Researcher: The target is the small subunit of acetolactate synthase from Bacillota, or possibly one domain of it.

Target sequence: MSIDKEKFMVGLIVANHHGVLNRVAGLYSKRGYNIDSLAVGETEDASLSRMTIVSTGDDYIREQVVKQLNKLHDVKKAVLLDMDDAVSVEHLLIKIKINGEGNADIADLINSFSGKVADFSEGCIIADITGGNDQINDFIERCRPSGILEICRSGLISLSRGMENLLGIHDVNKF

Starting minibinder: ERYEFKLGEDVILVIYRKGDKFIAVVRDYKTGKETSFTISKKKPTAEQLDFAQKIALINLANVN

Backbone model:
């Protein structure tokens, strides 16, 4: 039994206006909604950014977050993304303690997750893993016995499958 | 300072100094796959050079 009831993922298109991130995060803070991760970057239209926010909550919170986000001035569209159906990835950099006896084991662990070594030095190794949320979390847990010195993770980014885009516009020749 | 290893028929690993670290570049000349990583050490030991060969093969296999 997980202590998290339901993780959910919201995708947003926002105008790149000053303070938009503060307004989005402020909505979560004011309402007491947690943020497990937040990723943001420009779209192919430099005036618009795509945000992906992962949170935990029940069905009511999930519905309210989306409704409330869509009322914000600079939010062009917010939708609930299906975590089981969408294409989702996260990138992880993780610095792991090593010793001479553990070098082969940690390298093999990295390989088993199709990861790469970005750097190794006396006493530590930096691994580069891309994967879904469960894969990233599993890798992190498997590293704990060796000792984790530092983690930097991107947060999930996600797209729905198929021809629909977030704004409801689909055109393979444009946008 | 520079090291070179043949890891397979068409797979070459080159490790060279860049400042206070070493850059390891591995290329499979048959497929054109190439990748790199760093060794953050002023002078890698023989053991670390052996480990670098293992890492090179892992990283090369996991190139997208």
């Amino acid at each position: 039994m997980s202590i998290d009831k339901e993780k959910f993922m919201v995708g947003l298109i926002v105008a790149n206006h000053h303070g938009v991130l503060n307004r989005v995060a402020g909505l979560y803070s004011k309402r007491g909604y947690n943020i497990d991760s937040l990723a943001v970057g420009e779209t192919e239209d430099a005036s618009l950014s795509r945000m992906t926010i992962v949170s935990t909550g029940d069905d009511y919170i999930r519905e309210q977050v989306v409704k409330q986000l869509n009322k914000l001035h600079d939010v062009k569209k917010a939708v609930l993304l299906d975590m089981d159906d969408a294409v989702s990835v996260e990138h992880l950099l993780i610095k792991i303690k090593i010793n001479g006896e553990g070098n082969a084991d940690i390298a093999d662990l990295i390989n088993s997750f199709s990861g790469k070594v970005a750097d190794f030095s006396e006493g530590c190794i930096i691994a580069d893993i891309t994967g879904g949320n469960d894969q990233i979390n599993d890798f992190i847990e498997r590293c704990r016995p060796s000792g984790i010195l530092e983690i930097c993770r991107s947060g999930l980014i996600s797209l729905s499958r198929g021809m629909e885009n977030l704004l409801g516009i689909h055109d393979v020749n444009k946008f | 300072e520079r090291y070179e290893f043949k890891l397979g028929e068409d797979v070459i690993l080159v490790i060279y100094r860049k400042g206070d670290k070493f850059i390891a570049v591995v290329r499979d000349y048959k497929t054109g796959k190439e990748t790199s990583f760093t060794i953050s050490k002023k002078k890698p030991t023989a053991e670390q050079l052996d480990f670098a060969q293992k890492i090179a093969l892992i990283n090369l296999a996991n190139v997208n």

Modeller: All structures and binding effects here are predictions; none of these binders has been made or tested.

Researcher: The first candidate carries I58V. Ile58, on the binder's helix, rests against the target's Ala107 and Asn111. What happens?

Modeller: Predicted affinity is essentially unchanged, so the starting design remains the parent sequence. Valine reaches the same residues, suggesting that isoleucine's extra carbon is dispensable.

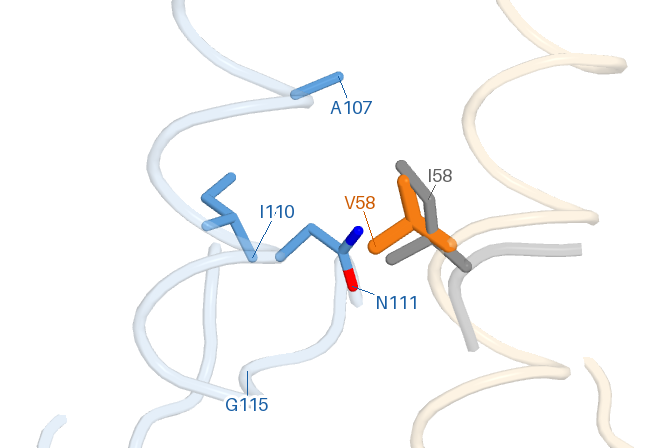
I58V near the target's Ala107 and Asn111, with the old side chain gray, the new one orange and target residues blue. Only one of the repeated predictions is pictured each time, with dashes for its possible hydrogen bonds; the description keeps to bonds found in a majority of the models.

Researcher: What about N62P? Asn62 hydrogen-bonds to the target's Asn111 and Gly115 backbone, and touches Ser114.

Modeller: It scores below the parent sequence, with no reliable bound structure. Proline lacks asparagine's polar side chain and tends to disrupt helices; either could be responsible.

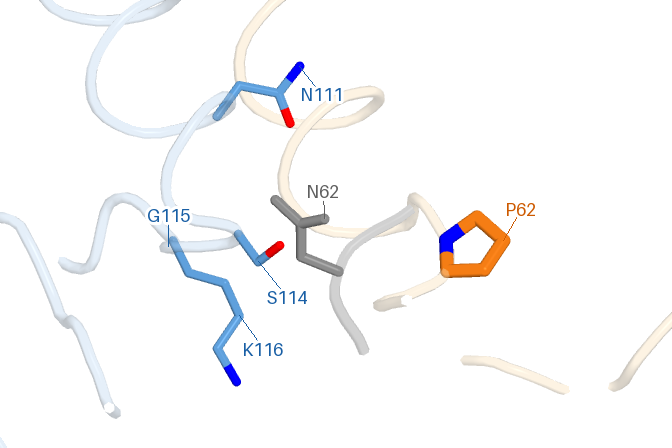
N62P overlaid on the parent's pose, beside the target's Asn111, Ser114 and Gly115.

Researcher: And A52L, where the helix's alanine meets the target's Phe120?

Modeller: Predicted binding holds level, and the swap is not kept. Leucine also touches Phe120, but the binder's Phe37 and Ile39 lose that ring while Lys41 gains it. The packing seems rearranged without being improved.

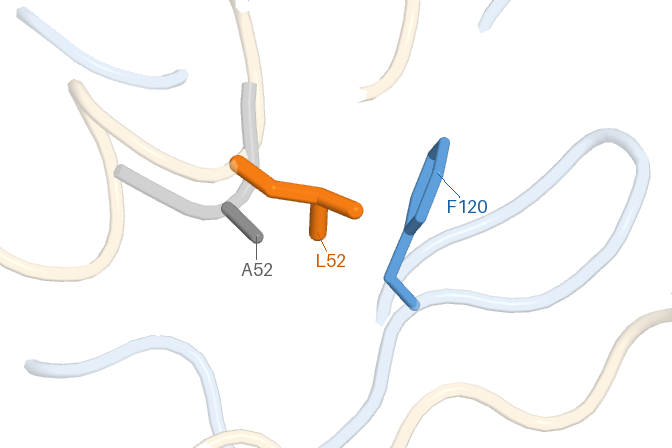
A52L beside the target's Phe120.

Researcher: Next are F51W and I55L together. Phe51 sits among the target's Asn103, Ala107, Phe120 and Ile125, and Ile55 touches its Val117.

Modeller: Predicted affinity decreases sharply, and no dependable pose emerges. Tryptophan may be too bulky, or leucine's branching may fit poorly, but the effects cannot be separated.

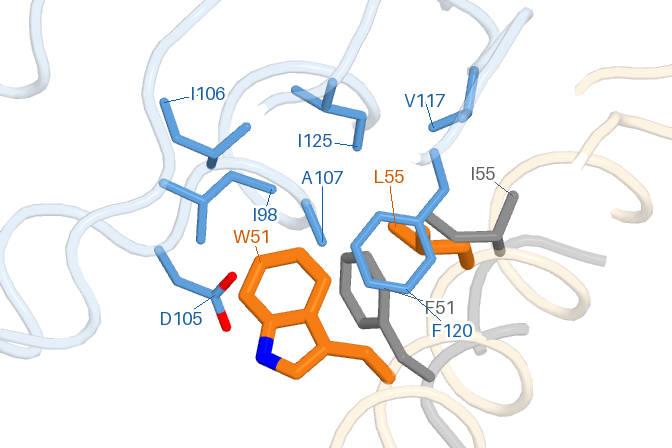
F51W and I55L among the target's Ala107, Val117, Phe120 and Ile125.

Researcher: How do T38R and Q48H fare? Thr38, on a binder strand, pairs backbones with the target's Ala118 and Phe120 and hydrogen-bonds to Asp119. Gln48, on the helix, touches Phe120 and hydrogen-bonds to Glu122.

Modeller: The pair is predicted to destabilize the complex, and the binder's placement is uncertain. Losing threonine, which suits strands, might disturb the pairing, though the histidine could equally be responsible.

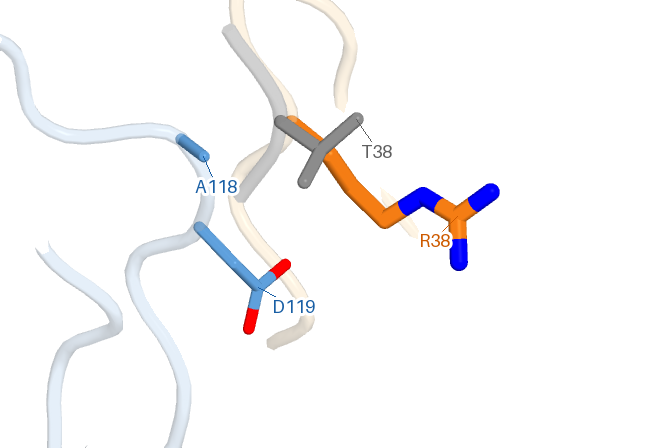
T38R beside the target's Ala118 and Asp119.

Researcher: Take F51Y with K54N. Phe51 lies between the target's helix and strands, while Lys54 touches its Ala107 and forms a salt bridge with Asp108.

Modeller: Predicted binding is weaker. Tyrosine keeps the ring's contacts, reaches Gly102 and hydrogen-bonds to the Asn103 backbone. Asparagine only grazes Ala107 and loses the salt bridge. That loss is a plausible cause, although neither swap appears alone.

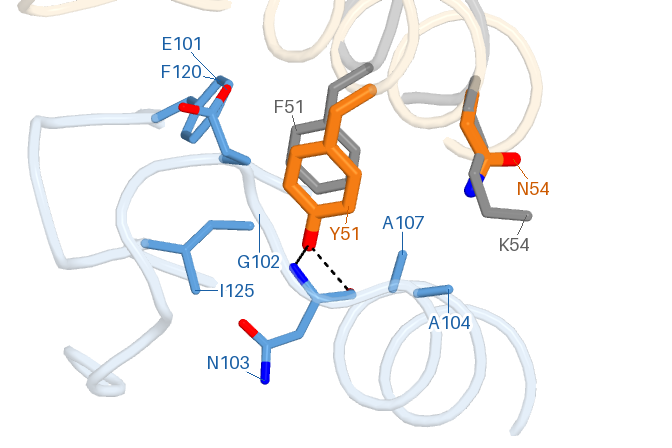
F51Y and K54N near the target's Asn103, Ala107 and Phe120.

Researcher: What of F37H plus K54Q? Phe37, on the strand, lies against the target's Ala118 and Phe120, and Lys54 pairs with its Asp108.

Modeller: This candidate scores far below the parent sequence and has no trustworthy pose. It gives up both a hydrophobic ring and a positive charge, and either might matter.

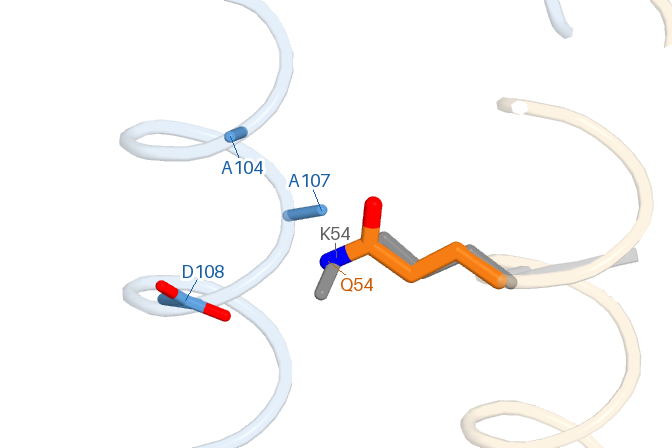
K54Q near the target's Ala104, Ala107 and Asp108.

Researcher: Now A52I, again at the alanine facing the target's Phe120.

Modeller: Predicted affinity increases, and this becomes the parent sequence. Isoleucine touches Phe120, while the binder's Ser40 and Lys41 gain contacts with the target's Ser121. Since leucine brought no gain, shape probably matters more than size, though the contacts do not clearly explain the difference.

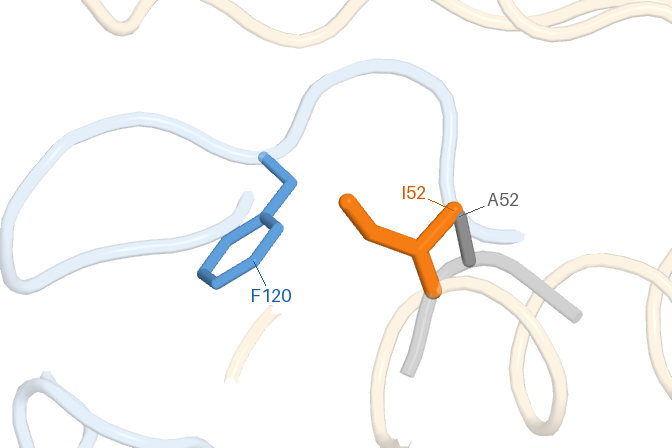
A52I beside the target's Phe120.

Researcher: What does S40L do? Ser40, on the strand, hydrogen-bonds to the target's Asp119, pairs backbones with Phe120 and touches Ser121.

Modeller: It scores about level with the parent sequence, so serine stays. Leucine preserves the backbone pairing and lies against Phe120, Ser121 and Glu122, perhaps offsetting the lost hydrogen bond to Asp119.

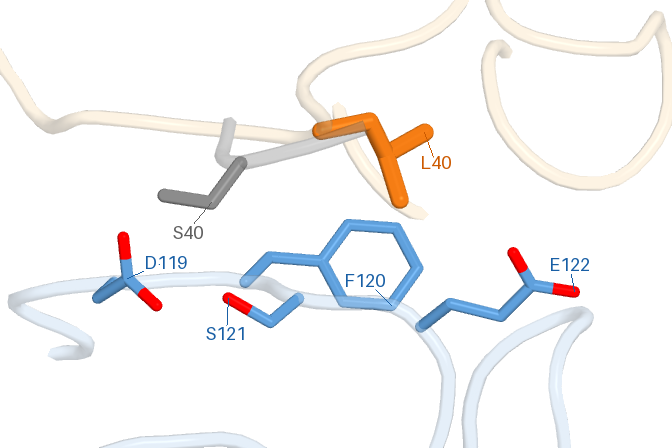
S40L along the target's Asp119, Phe120, Ser121 and Glu122.

Researcher: And I58S, at the isoleucine covering the target's Ala107 and Asn111?

Modeller: The swap is predicted to destabilize the complex. Serine hydrogen-bonds to Asn111 but no longer reaches Ala107. Given that valine was tolerated, this spot appears to need nonpolar bulk.

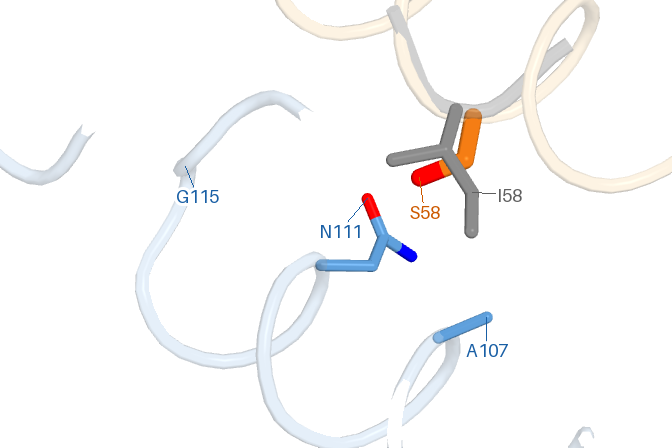
I58S near the target's Ala107 and Asn111.

Researcher: Consider Q48R. In the present parent sequence, Gln48 hydrogen-bonds to the target's Gly100 backbone and touches Glu101 and Phe120.

Modeller: Predicted affinity decreases. Arginine forms a salt bridge with Glu101, but the Gly100 bond disappears, as do bonds from the binder's Ser40 to Asp119 and Lys41 to Ser121. An exposed charge pair may not repay those losses.

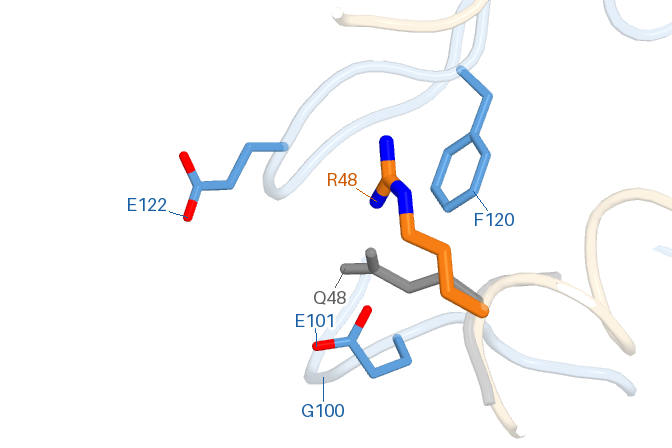
Q48R among the target's Gly100, Glu101, Phe120 and Glu122.

Researcher: What if K42P accompanies I58V? Lys42, in a binder loop, has no lasting target contact, and Ile58 meets the target's Ala107 and Asn111.

Modeller: Together they are predicted to stabilize the complex, and both enter the parent sequence. Valine keeps those contacts, and proline makes no steady ones. Proline may stiffen the loop, as I58V alone was neutral earlier, but that was a different background, so the credit is uncertain.

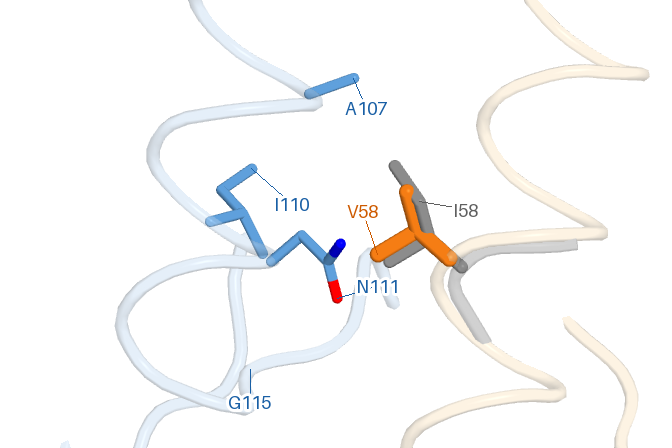
I58V near the target's Ala107, Ile110 and Asn111.

Researcher: Then N62Q, at the asparagine bonded to the target's Asn111 and Gly115 backbone?

Modeller: Predicted binding is much weaker. Glutamine still bonds to Asn111 and touches Ser114 and Gly115, but the backbone hydrogen bond is gone. The longer side chain probably puts its amide out of position.

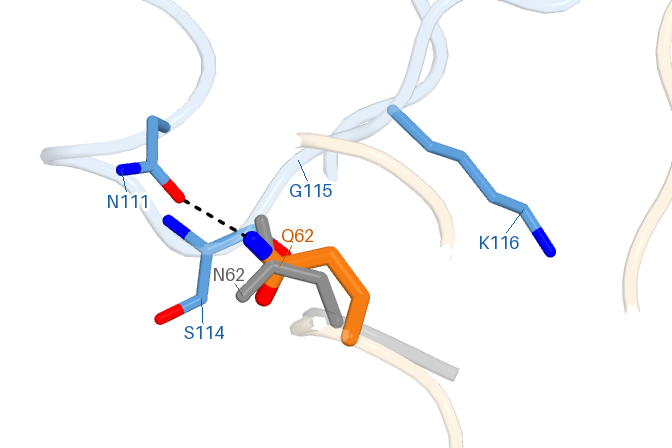
N62Q beside the target's Asn111, Ser114 and Gly115.

Researcher: How about I55Q? Ile55, on the helix, presses against the target's Val117.

Modeller: Predicted affinity decreases steeply, and the model finds no convincing pose. A polar amide is likely a poor partner for this hydrophobic surface.

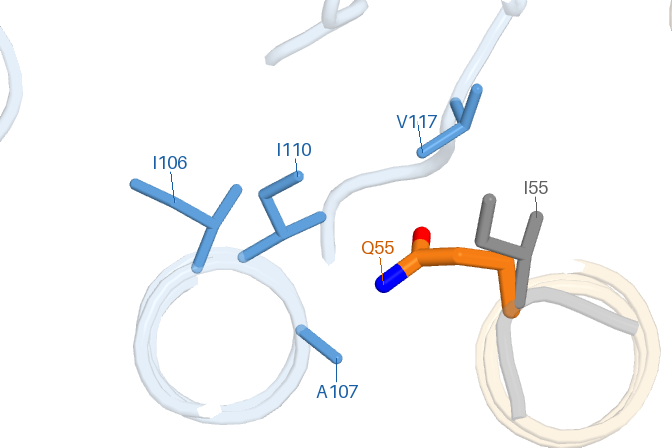
I55Q near the target's Ile106, Ile110 and Val117.

Researcher: This candidate combines K41G and I52M. Lys41, in the loop, forms a salt bridge with the target's Glu122, and Ile52 touches its Phe120.

Modeller: It scores below the parent sequence. Glycine has no stable target contact, while methionine still meets Phe120. The missing side chain or methionine's flexibility could each contribute.

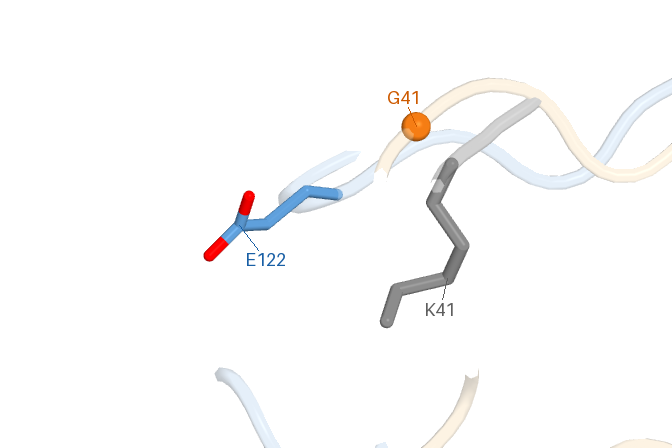
K41G near the target's Glu122.

Researcher: And K41L, replacing that same lysine paired with the target's Glu122?

Modeller: Predicted binding is stronger, making this the new parent sequence. Leucine lies along Phe120, Ser121 and Glu122, and the binder's Ile55 now reaches Phe120 too. Covering that ring appears to be worth more than the salt bridge.

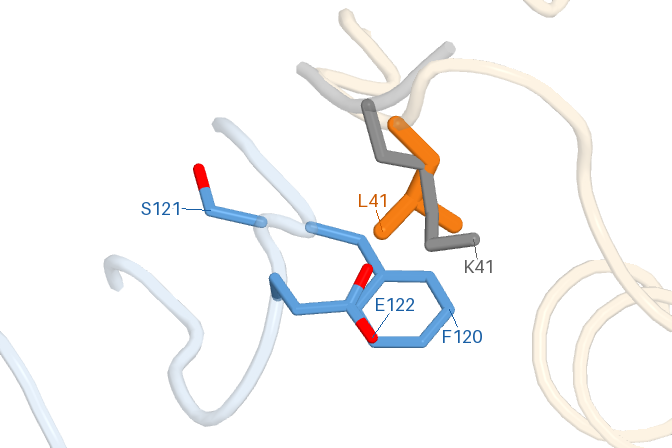
K41L against the target's Phe120, Ser121 and Glu122.

Researcher: What about V58A? Val58 rests on the target's Ala107 and Asn111.

Modeller: Predicted affinity decreases, so valine stays. Alanine touches the same residues, but the binder's Gln48 loses Gly100 and Glu101 and bonds to Glu122 instead. As with serine, the side chain is probably too small to fill the space.

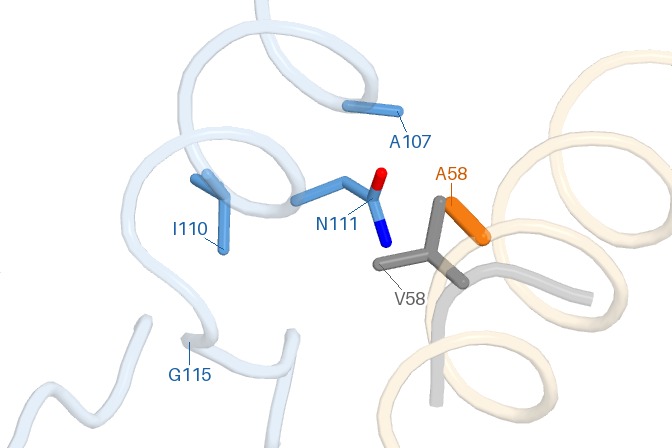
V58A near the target's Ala107 and Asn111.

Researcher: Which design comes out best overall?

Modeller: The one carrying K41L, K42P, A52I and I58V. It scores far above the starting design, and its interface is predicted with confidence.

Final sequence: ERYEFKLGEDVILVIYRKGDKFIAVVRDYKTGKETSFTISLPKPTAEQLDFIQKIALVNLANVN

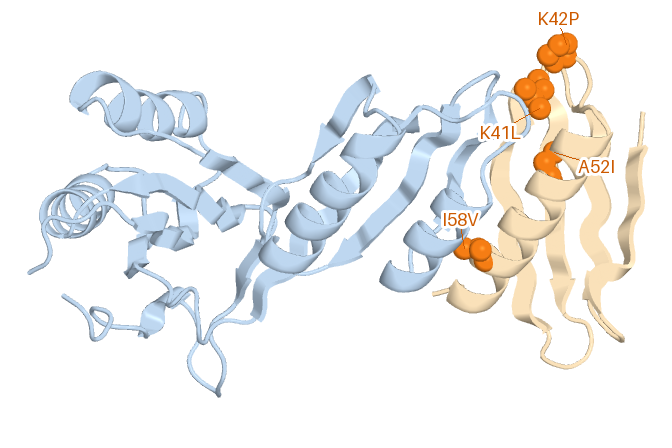
The final complex, with the target pale blue, the binder pale orange and the side chains that differ from the start as orange spheres.

Researcher: So what does this target want from a binder?

Modeller: The predictions favor a strand that pairs with the target's Ala118 to Phe120, through binder positions 38 and 40, and hydrophobic side chains around the target's Phe120: Leu41, Phe51, Ile52 and Ile55. Position 55 also covers the target's Val117, and position 58 suits valine or isoleucine against its Ala107 and Asn111.

Around that core, the favored designs keep well-placed polar groups: Gln48 at the target's Gly100 backbone, Asn62 at its Asn111 and Gly115, and Asn59 at its Val117 backbone, though position 59 is never varied. Lys54 opposite the target's Asp108 and Pro42 in the loop also look worth keeping, but their evidence comes from paired swaps, as does the caution against tryptophan at 51.

The predictions argue against glutamine at 55, small side chains at 58, proline or glutamine at 62, and arginine at 48. An added hydrogen bond or salt bridge does not guarantee stronger predicted binding, especially when it displaces packing or other bonds.